Designing an antibody against a bacterial KTSC domain protein

The target here, a bacterial KTSC domain-containing protein, offers a chemically mixed site. Aromatic and aliphatic side chains lie among serines, amides and acids, spread over helices, loops and a strand. A binder has to cover the oily parts while compensating the polar groups for any water it displaces.

Target sequence: MERSPVSSSNVESVGYDEDSETLEVEFKNGTLYQYFDVPQSAFNGLVNADSVGGYLAENIKGVYRYSRV

Starting antibody Fv sequence: VH: QVQLVQSGAEVKKPGSSVKVSCKASGGDLKYRVIGWVRQAPGQGLEWVGSVIADSGKTNYARKFQGRVTITADKSSNIAYMELTSLRFEDTAVYYCARELIVYDSRSKKLQPSGMEVWGQGTTVTVSS VL: QSALTQPPSASGSPGQSVTISCTGTYNDDEDDYSISWYQQHAGKVPKLMIFEANERASGVPDRFSGSKSGNTASLTVSGLQAEDEADYYCSSVNYDKKTYVFGGGTKLTVL

Backbone model:
Amino acid sequence: MERSPVSSSNVESVGYDEDSETLEVEFKNGTLYQYFDVPQSAFNGLVNADSVGGYLAENIKGVYRYSRV
Amino acid sequence: QVQLVQSGAEVKKPGSSVKVSCKASGGDLKYRVIGWVRQAPGQGLEWVGSVIADSGKTNYARKFQGRVTITADKSSNIAYMELTSLRFEDTAVYYCARELIVYDSRSKKLQPSGMEVWGQGTTVTVSS
Amino acid sequence: QSALTQPPSASGSPGQSVTISCTGTYNDDEDDYSISWYQQHAGKVPKLMIFEANERASGVPDRFSGSKSGNTASLTVSGLQAEDEADYYCSSVNYDKKTYVFGGGTKLTVL
């Protein structure tokens, strides 16, 4: 999945695949997570957030099922 | 929260240049797009141009091409707009704004989609 | 074509709905562009209200809504309140050229 870099203390880059509704998050520690059934609006919220990590914690983690890649 | 703080008001003579600064606080401009919009007294909003802070790539409104230079300094977290060969009609409030980016289904890329965070504006007056 | 046409003024009474139009030459069924709406109170900086034609910006009440049909975008303000009295601007950005155009603005008066 193609990813865009972000400014964050914990997140290196994020990507979105519209067809599968999958958000992909690369963390600075090298781990890669996929979040499923994520609407495009949530991805847009993530990339525009003042705190990417904060948005991820409040609006993505615990809301959408996920898998470590 | 991110705030954009612009440099102070400027009074300039025709034919001179002005350089307005826009500093982000509470956030990083590195992967953001900064746009510049002006508003002449009693008039509407007019886009001047934008810069992608990471790459330095710019896009300018055609009427300003050749007279405007928009830059970003990632290390200082400041964007700049310089307008040269000033004319009386360049008298305006100049705003910087951090652009909203959204996923575009057609291109499958992030694209600019409006101006979300605005600076307080910088008044530039061109007077002889 | 890069012009966006708005009515110069609009008005409504408290509690009513007002719709402001924004008409331009958008390539009909094809082009990659985005419509946004801004509110500006007298002497204040502009505020983003709507992006992507119909998405509310953060903190914008749901009585503000946007739509697009053909070459016309619309901003609707329902449940009109005194504080909605302001100038409203539409804007489009072309995704390929990454160039913005603003409409001339609409002064909304609450009667």

None of these binders was made or tested, so every structure and binding effect is a prediction. Antibody residues carry H: for the heavy chain or L: for the light chain and are numbered sequentially along each, while target residues have no prefix. Each trial alters the best design so far, the incumbent, and is compared with it.

Q: What follows from E to A at position H:99 and I to R at H:101, both in CDR-H3?

A: The predicted effect is positive, and this becomes the incumbent. H:E99 only grazes N48, so alanine gives up little. H:R101 keeps the backbone hydrogen bond to N48 and adds a bond to the backbone of V47, something an isoleucine side chain cannot do. Elsewhere, H:L110 gains packing against S4, while H:V2 leaves D50 and H:D28 loses its packing against S7. The new bond plausibly contributes, though neither substitution is tried alone.

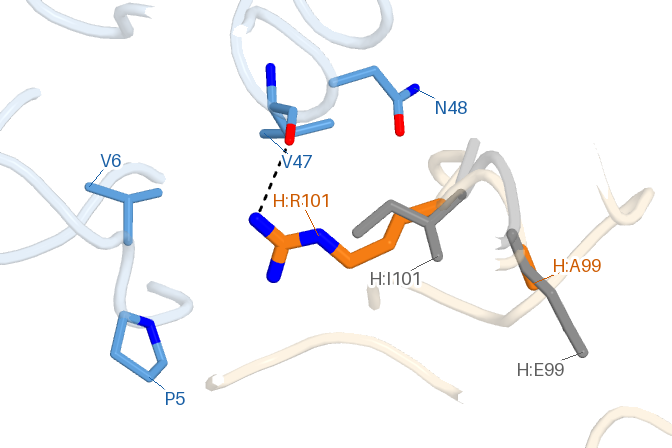
I to R at H:101 and E to A at H:99 near V47 and N48, with old side chains gray, new ones orange and target residues blue. Only one of the repeated predictions is pictured each time, with dashes for its possible hydrogen bonds; the text goes by what most predictions agree on, which may be fewer bonds.

Q: What about D to S at position H:28 and R to A at H:32 in CDR-H1, with Y to I at H:103 and S to T at H:105 in CDR-H3?

A: The calculation strongly disfavors this set. The shorter CDR-H1 side chains give up hydrogen bonds to S7 and N48. H:Y103 lies against Y16, E18, Q40 and F43, and its backbone bonds to Q40 and N44; isoleucine loses those bonds and the E18 contact. H:R101 also loses its bond to V47. New contacts from H:T105 to E18 and H:K108 to D17 apparently cannot make up for the lost polar network.

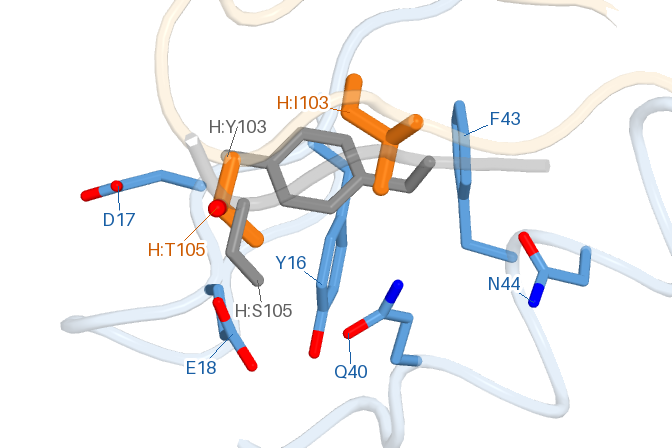
Y to I at H:103 and S to T at H:105, with Y16, E18, Q40 and F43.

Q: How does the design respond to Y to F at position H:31, I to L at H:34, V to I at H:102 and L to F at H:110?

A: These substitutions are expected to hurt badly. In CDR-H1, H:F31 still covers P5 and V6 and adds S7, while H:34 stays off the target. In CDR-H3, H:I102 loses valine's contact with N44, and H:F110 meets S4, F43 and V47 as leucine does. Although H:R98 gains a salt bridge to D50, H:Y103 loses packing against E18 and Q40. Even conservative additions of bulk may disturb how this loop sits.

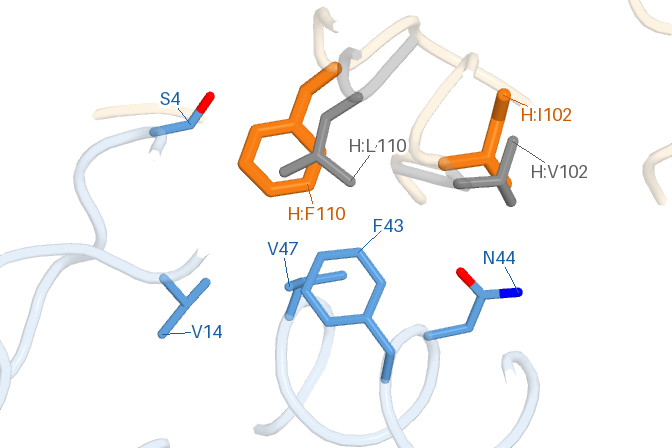
L to F at H:110 and V to I at H:102, with S4, F43, N44 and V47.

Q: What comes of Y to D at position H:31, R to G at H:101, Y to E at H:103 and S to R at H:105?

A: The predicted effect is strongly negative. The variant cannot be placed reliably on the target, so its contacts are unknown. Likely costs include trading both tyrosine rings for acids, one near the acidic E18, and removing the arginine that bonds to V47.

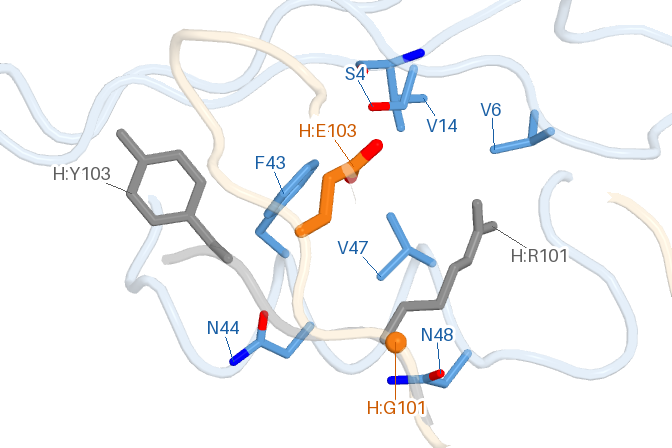
Y to E at H:103 and R to G at H:101, overlaid on the incumbent's pose near F43, N44, V47 and N48.

Q: What happens with L to Y at position H:100 and S to T at H:105?

A: The pair is predicted to be tolerated, with no real gain, so the incumbent stays. Tyrosine rests against N48 as leucine does. Threonine, with its extra methyl group, settles against E18, which serine only brushes here. H:Y103 also gains a hydrogen bond to the backbone of Y16, showing that added contacts need not improve a design.

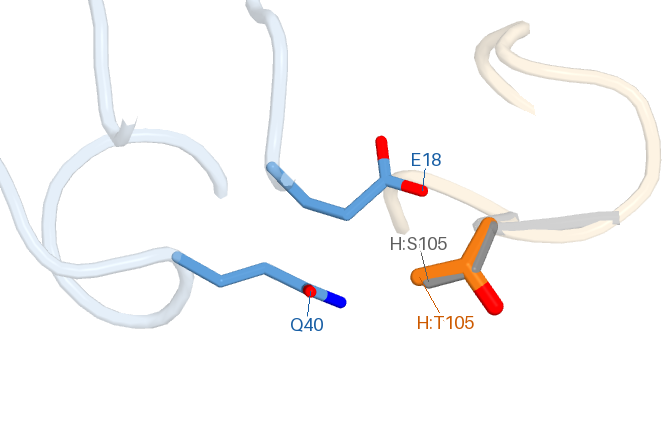
S to T at H:105, with E18 and Q40.

Q: And Y to Q at position H:31 with Y to R at H:103?

A: This pair is predicted to be very damaging, and no dependable bound arrangement emerges. Flexible polar side chains probably make poor replacements for the flat rings that cover P5 and V6 on one side and Y16 and F43 on the other. Their separate costs are unknown.

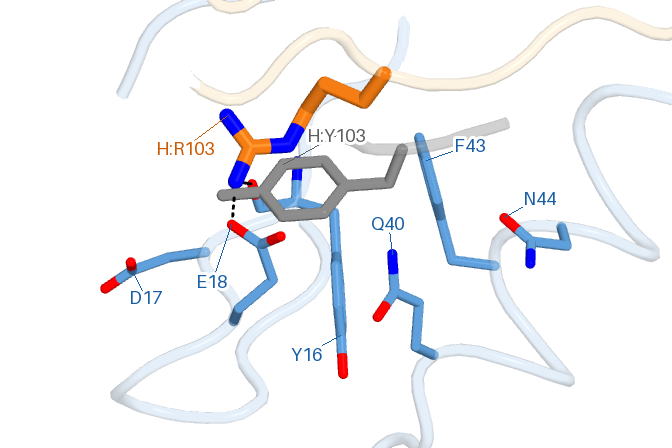
Y to R at H:103, with Y16, E18, Q40 and F43.

Q: What is the effect of D to F at position H:28, Y to N at H:31, S to N at H:105 and L to F at H:110?

A: The combination is heavily disfavored by the calculation. H:28 trades its hydrogen bond to S7 for a backbone bond to D50, which also pairs with H:R98. H:N31 abandons P5 and V6, H:N105 finds no lasting partner, and H:F110 misses F43. H:V102 slips off N44 and H:Y103 off Y16 and E18, suggesting that gains at D50 do not repay weaker central packing.

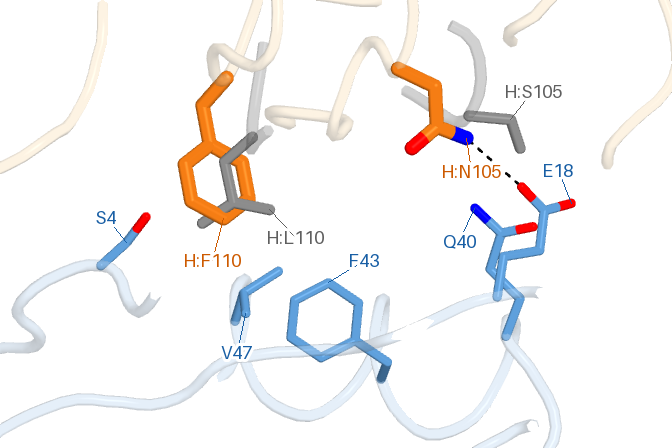
L to F at H:110 and S to N at H:105, with S4, E18, F43 and V47.

Q: How do G to R at position H:26, Y to L at H:31, R to Y at H:32 and L to Y at H:110 fare?

A: They are expected to hurt a great deal. In the incumbent, H:G26 skims D50, H:Y31 covers P5 and V6, and H:R32 bonds to N48. The variant's placement is too uncertain to say what replaces these contacts. A larger, more polar tyrosine at H:110 may also fit poorly against F43 and V47.

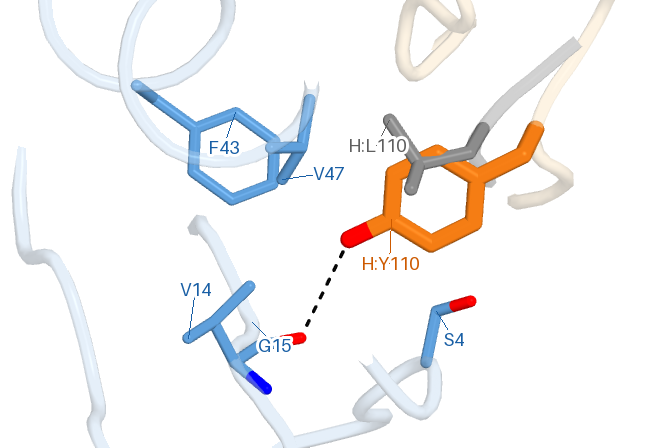
L to Y at H:110, with S4, V14, F43 and V47.

Q: What about I to Y at position H:52 in CDR-H2, with V to Y at L:93, Y to K at L:95 and K to G at L:98 in CDR-L3?

A: This set is predicted to be advantageous, and all four substitutions enter the incumbent. None of these positions touches the target steadily before or after, so the contacts do not explain the result. An indirect effect on how the binding loops are supported is possible.

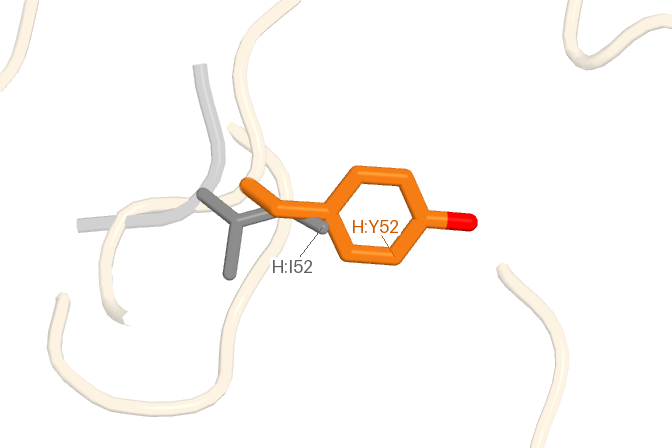
I to Y at H:52, with no target residue near enough to draw.

Q: What follows from D to L at position H:28, K to Y at H:30, Y to F at H:31 and L to D at H:100?

A: A large negative effect is predicted. Leucine cannot keep aspartate's hydrogen bond to S7, and H:30 loses its faint contact there. H:F31 retains P5 and V6, and H:D100 still meets N48, but H:R101 loses the packing against V47 that it has in this incumbent. The missing bond and the cost of partly burying a charge at H:100 are both plausible causes.

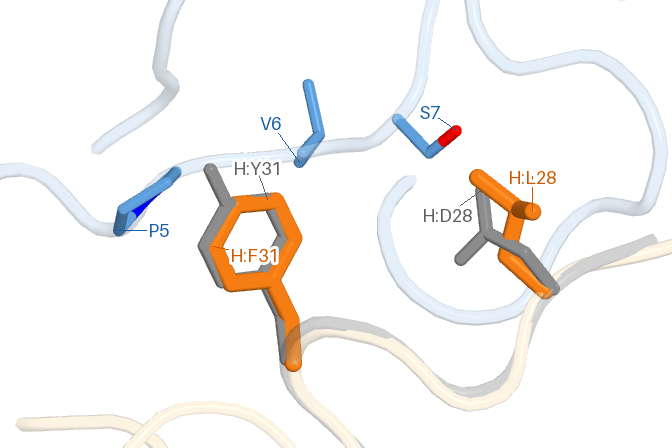
Y to F at H:31 and D to L at H:28, with P5, V6 and S7.

Q: What happens with D to G at position L:32 in CDR-L1 and E to Q at L:55 in CDR-L2?

A: The predicted effect is neutral, and neither is kept. L:32 stays clear of the target, and L:Q55 comes only into glancing contact with N44. Both acids appear to lie outside the working interface.

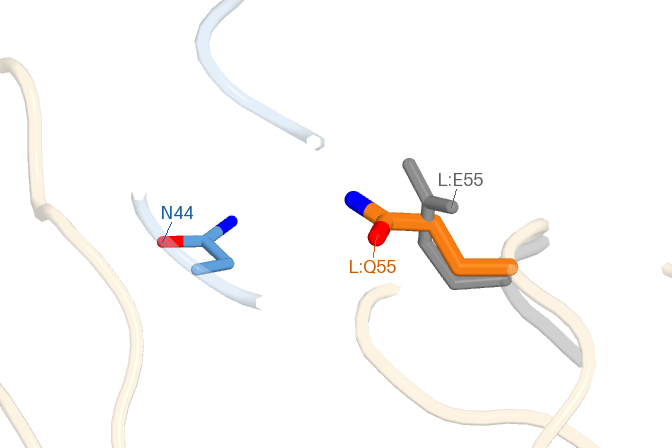
E to Q at L:55, with N44.

Q: And K to S at position H:109 in CDR-H3, paired with D to G at L:32?

A: The calculation neither favors nor disfavors this pair, leaving the incumbent in place. Neither position holds a steady target contact in either form. Although H:109 adjoins H:L110, its charge seems dispensable.

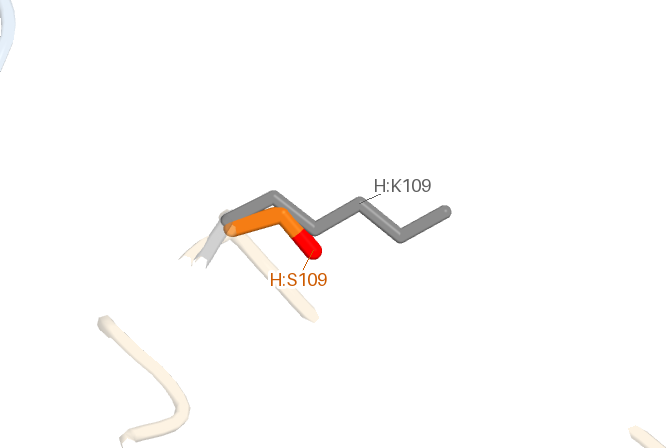
K to S at H:109, with no target residue within drawing range.

Q: How does the design respond to R to D at position H:32 and Y to H at H:103?

A: The pair is expected to hurt. H:D32 loses the hydrogen bond to N48, and H:R101 loses its bond to V47. Histidine preserves packing against Y16, Q40 and F43 and the backbone bonds to Q40 and N44. It also bonds to E18, which gains a salt bridge with H:K108 and now packs against H:S105 instead of bonding to it. Keeping an aromatic ring may explain why the setback is smaller than in the earlier trials altering H:103.

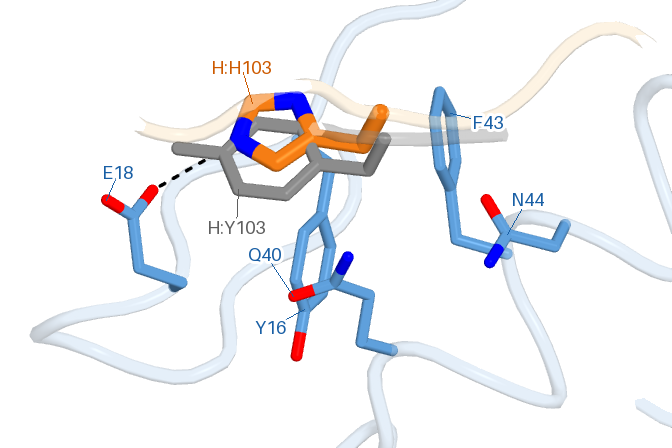
Y to H at H:103, with Y16, E18, Q40, F43 and N44.

Q: What comes of K to T at position H:30, Y to E at H:31, Y to K at H:103 and S to Y at H:105?

A: These substitutions are predicted to be severely damaging. With no trustworthy model of the complex, only the old contacts offer clues. Both packing tyrosines give way to flexible charged side chains, and a bulky ring replaces the serine that bonds to E18 in this incumbent. Any of these could contribute.

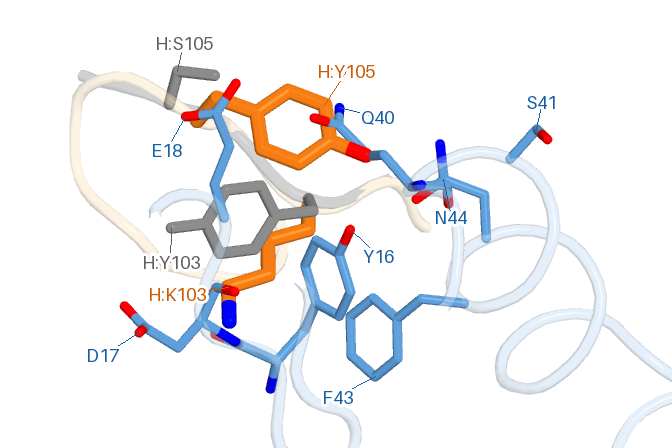
Y to K at H:103 and S to Y at H:105, overlaid on the incumbent's pose near Y16, E18, Q40 and F43.

Q: What is the effect of Y to E at position H:103 with S to K at H:105?

A: The calculation sharply disfavors it. Glutamate scarcely reaches Y16, Q40 and F43, and the backbone bonds at H:103 disappear. Lysine might seem a natural partner for E18, yet it loses serine's hydrogen bond and forms no salt bridge. Packing by H:R101 and H:V102 also goes, while H:V2 meets D50 and H:K30 and H:Y31 meet S7, as though the antibody leans away from its CDR-H3 footing.

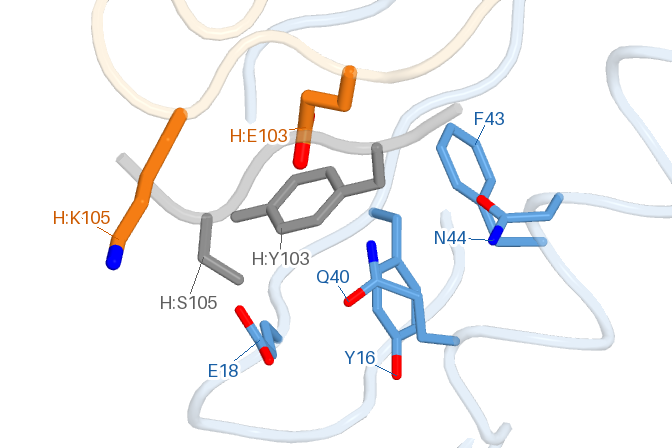
Y to E at H:103 and S to K at H:105, with Y16, E18, Q40 and F43.

Q: How do Y to P at position H:31, L to I at H:100, Y to L at H:103 and S to M at H:105 fare?

A: Their predicted effect is very negative. H:P31 touches V6 and S7 but misses P5, H:I100 keeps N48, and H:M105 meets E18 without a hydrogen bond. Of tyrosine's partners, H:L103 retains only F43, and H:R101 and H:V102 lose their packing. Hydrophobicity alone seems insufficient on this partly polar surface.

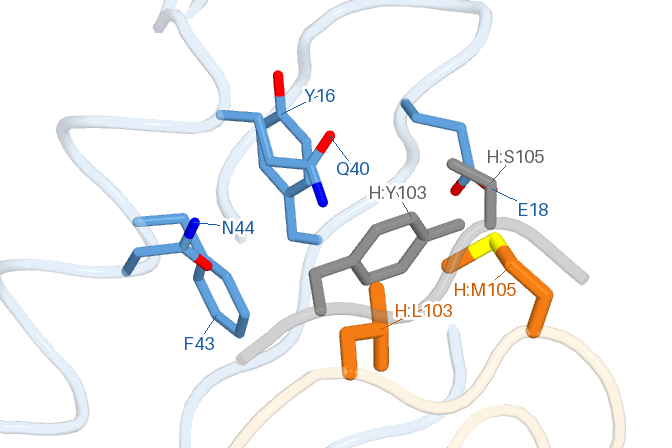
Y to L at H:103 and S to M at H:105, with Y16, E18, Q40 and F43.

Q: What about R to K at position H:101 with L to F at H:110?

A: This pair is expected to hurt greatly. Lysine keeps the V47 packing and the backbone bond to N48, but loses arginine's bond to the backbone of V47. Phenylalanine retains leucine's partners, yet H:V102 leaves N44 and H:Y103 leaves Y16 and E18. Similar losses accompany every H:F110 variant, suggesting that the ring displaces the loop, although no trial isolates it.

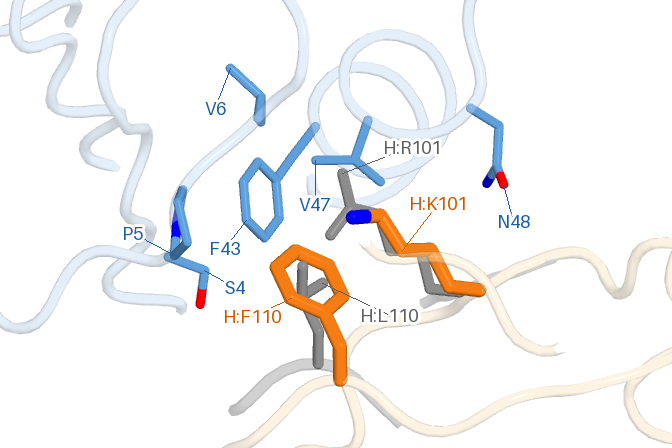
R to K at H:101 and L to F at H:110, with S4, F43, V47 and N48.

The best design is strongly favored over the start by the calculation. It carries E to A at H:99, I to R at H:101, I to Y at H:52, V to Y at L:93, Y to K at L:95 and K to G at L:98, and its interface is modelled with confidence.

Final sequence: VH: QVQLVQSGAEVKKPGSSVKVSCKASGGDLKYRVIGWVRQAPGQGLEWVGSVYADSGKTNYARKFQGRVTITADKSSNIAYMELTSLRFEDTAVYYCARALRVYDSRSKKLQPSGMEVWGQGTTVTVSS VL: QSALTQPPSASGSPGQSVTISCTGTYNDDEDDYSISWYQQHAGKVPKLMIFEANERASGVPDRFSGSKSGNTASLTVSGLQAEDEADYYCSSYNKDKGTYVFGGGTKLTVL

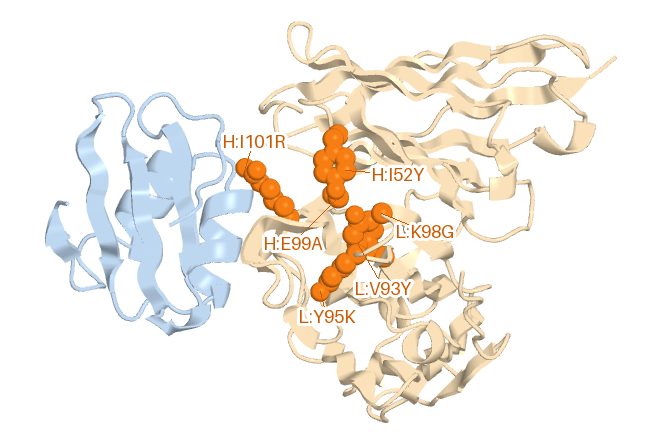
The final complex, with the target pale blue, the binder pale orange and side chains that differ from the start as orange spheres.

For this target, the predictions favor an interface centered on CDR-H3: tyrosine at H:103 against Y16, E18, Q40 and F43, arginine at H:101 bonding to the backbone of V47, and modestly sized aliphatic residues at H:102 and H:110. A small hydroxyl side chain suits H:105 beside E18, while leucine or tyrosine at H:100 can cover N48. In CDR-H1, they favor H:Y31 over P5 and V6, flanked by hydrogen bonds from H:D28 to S7 and H:R32 to N48.

The predictions disfavor combinations that remove the rings at H:31 or H:103, enlarge H:110 or sacrifice those hydrogen bonds. Positions away from the interface offer more freedom and sometimes a predicted gain. Because every trial changes several residues together, each single-position preference remains an inference.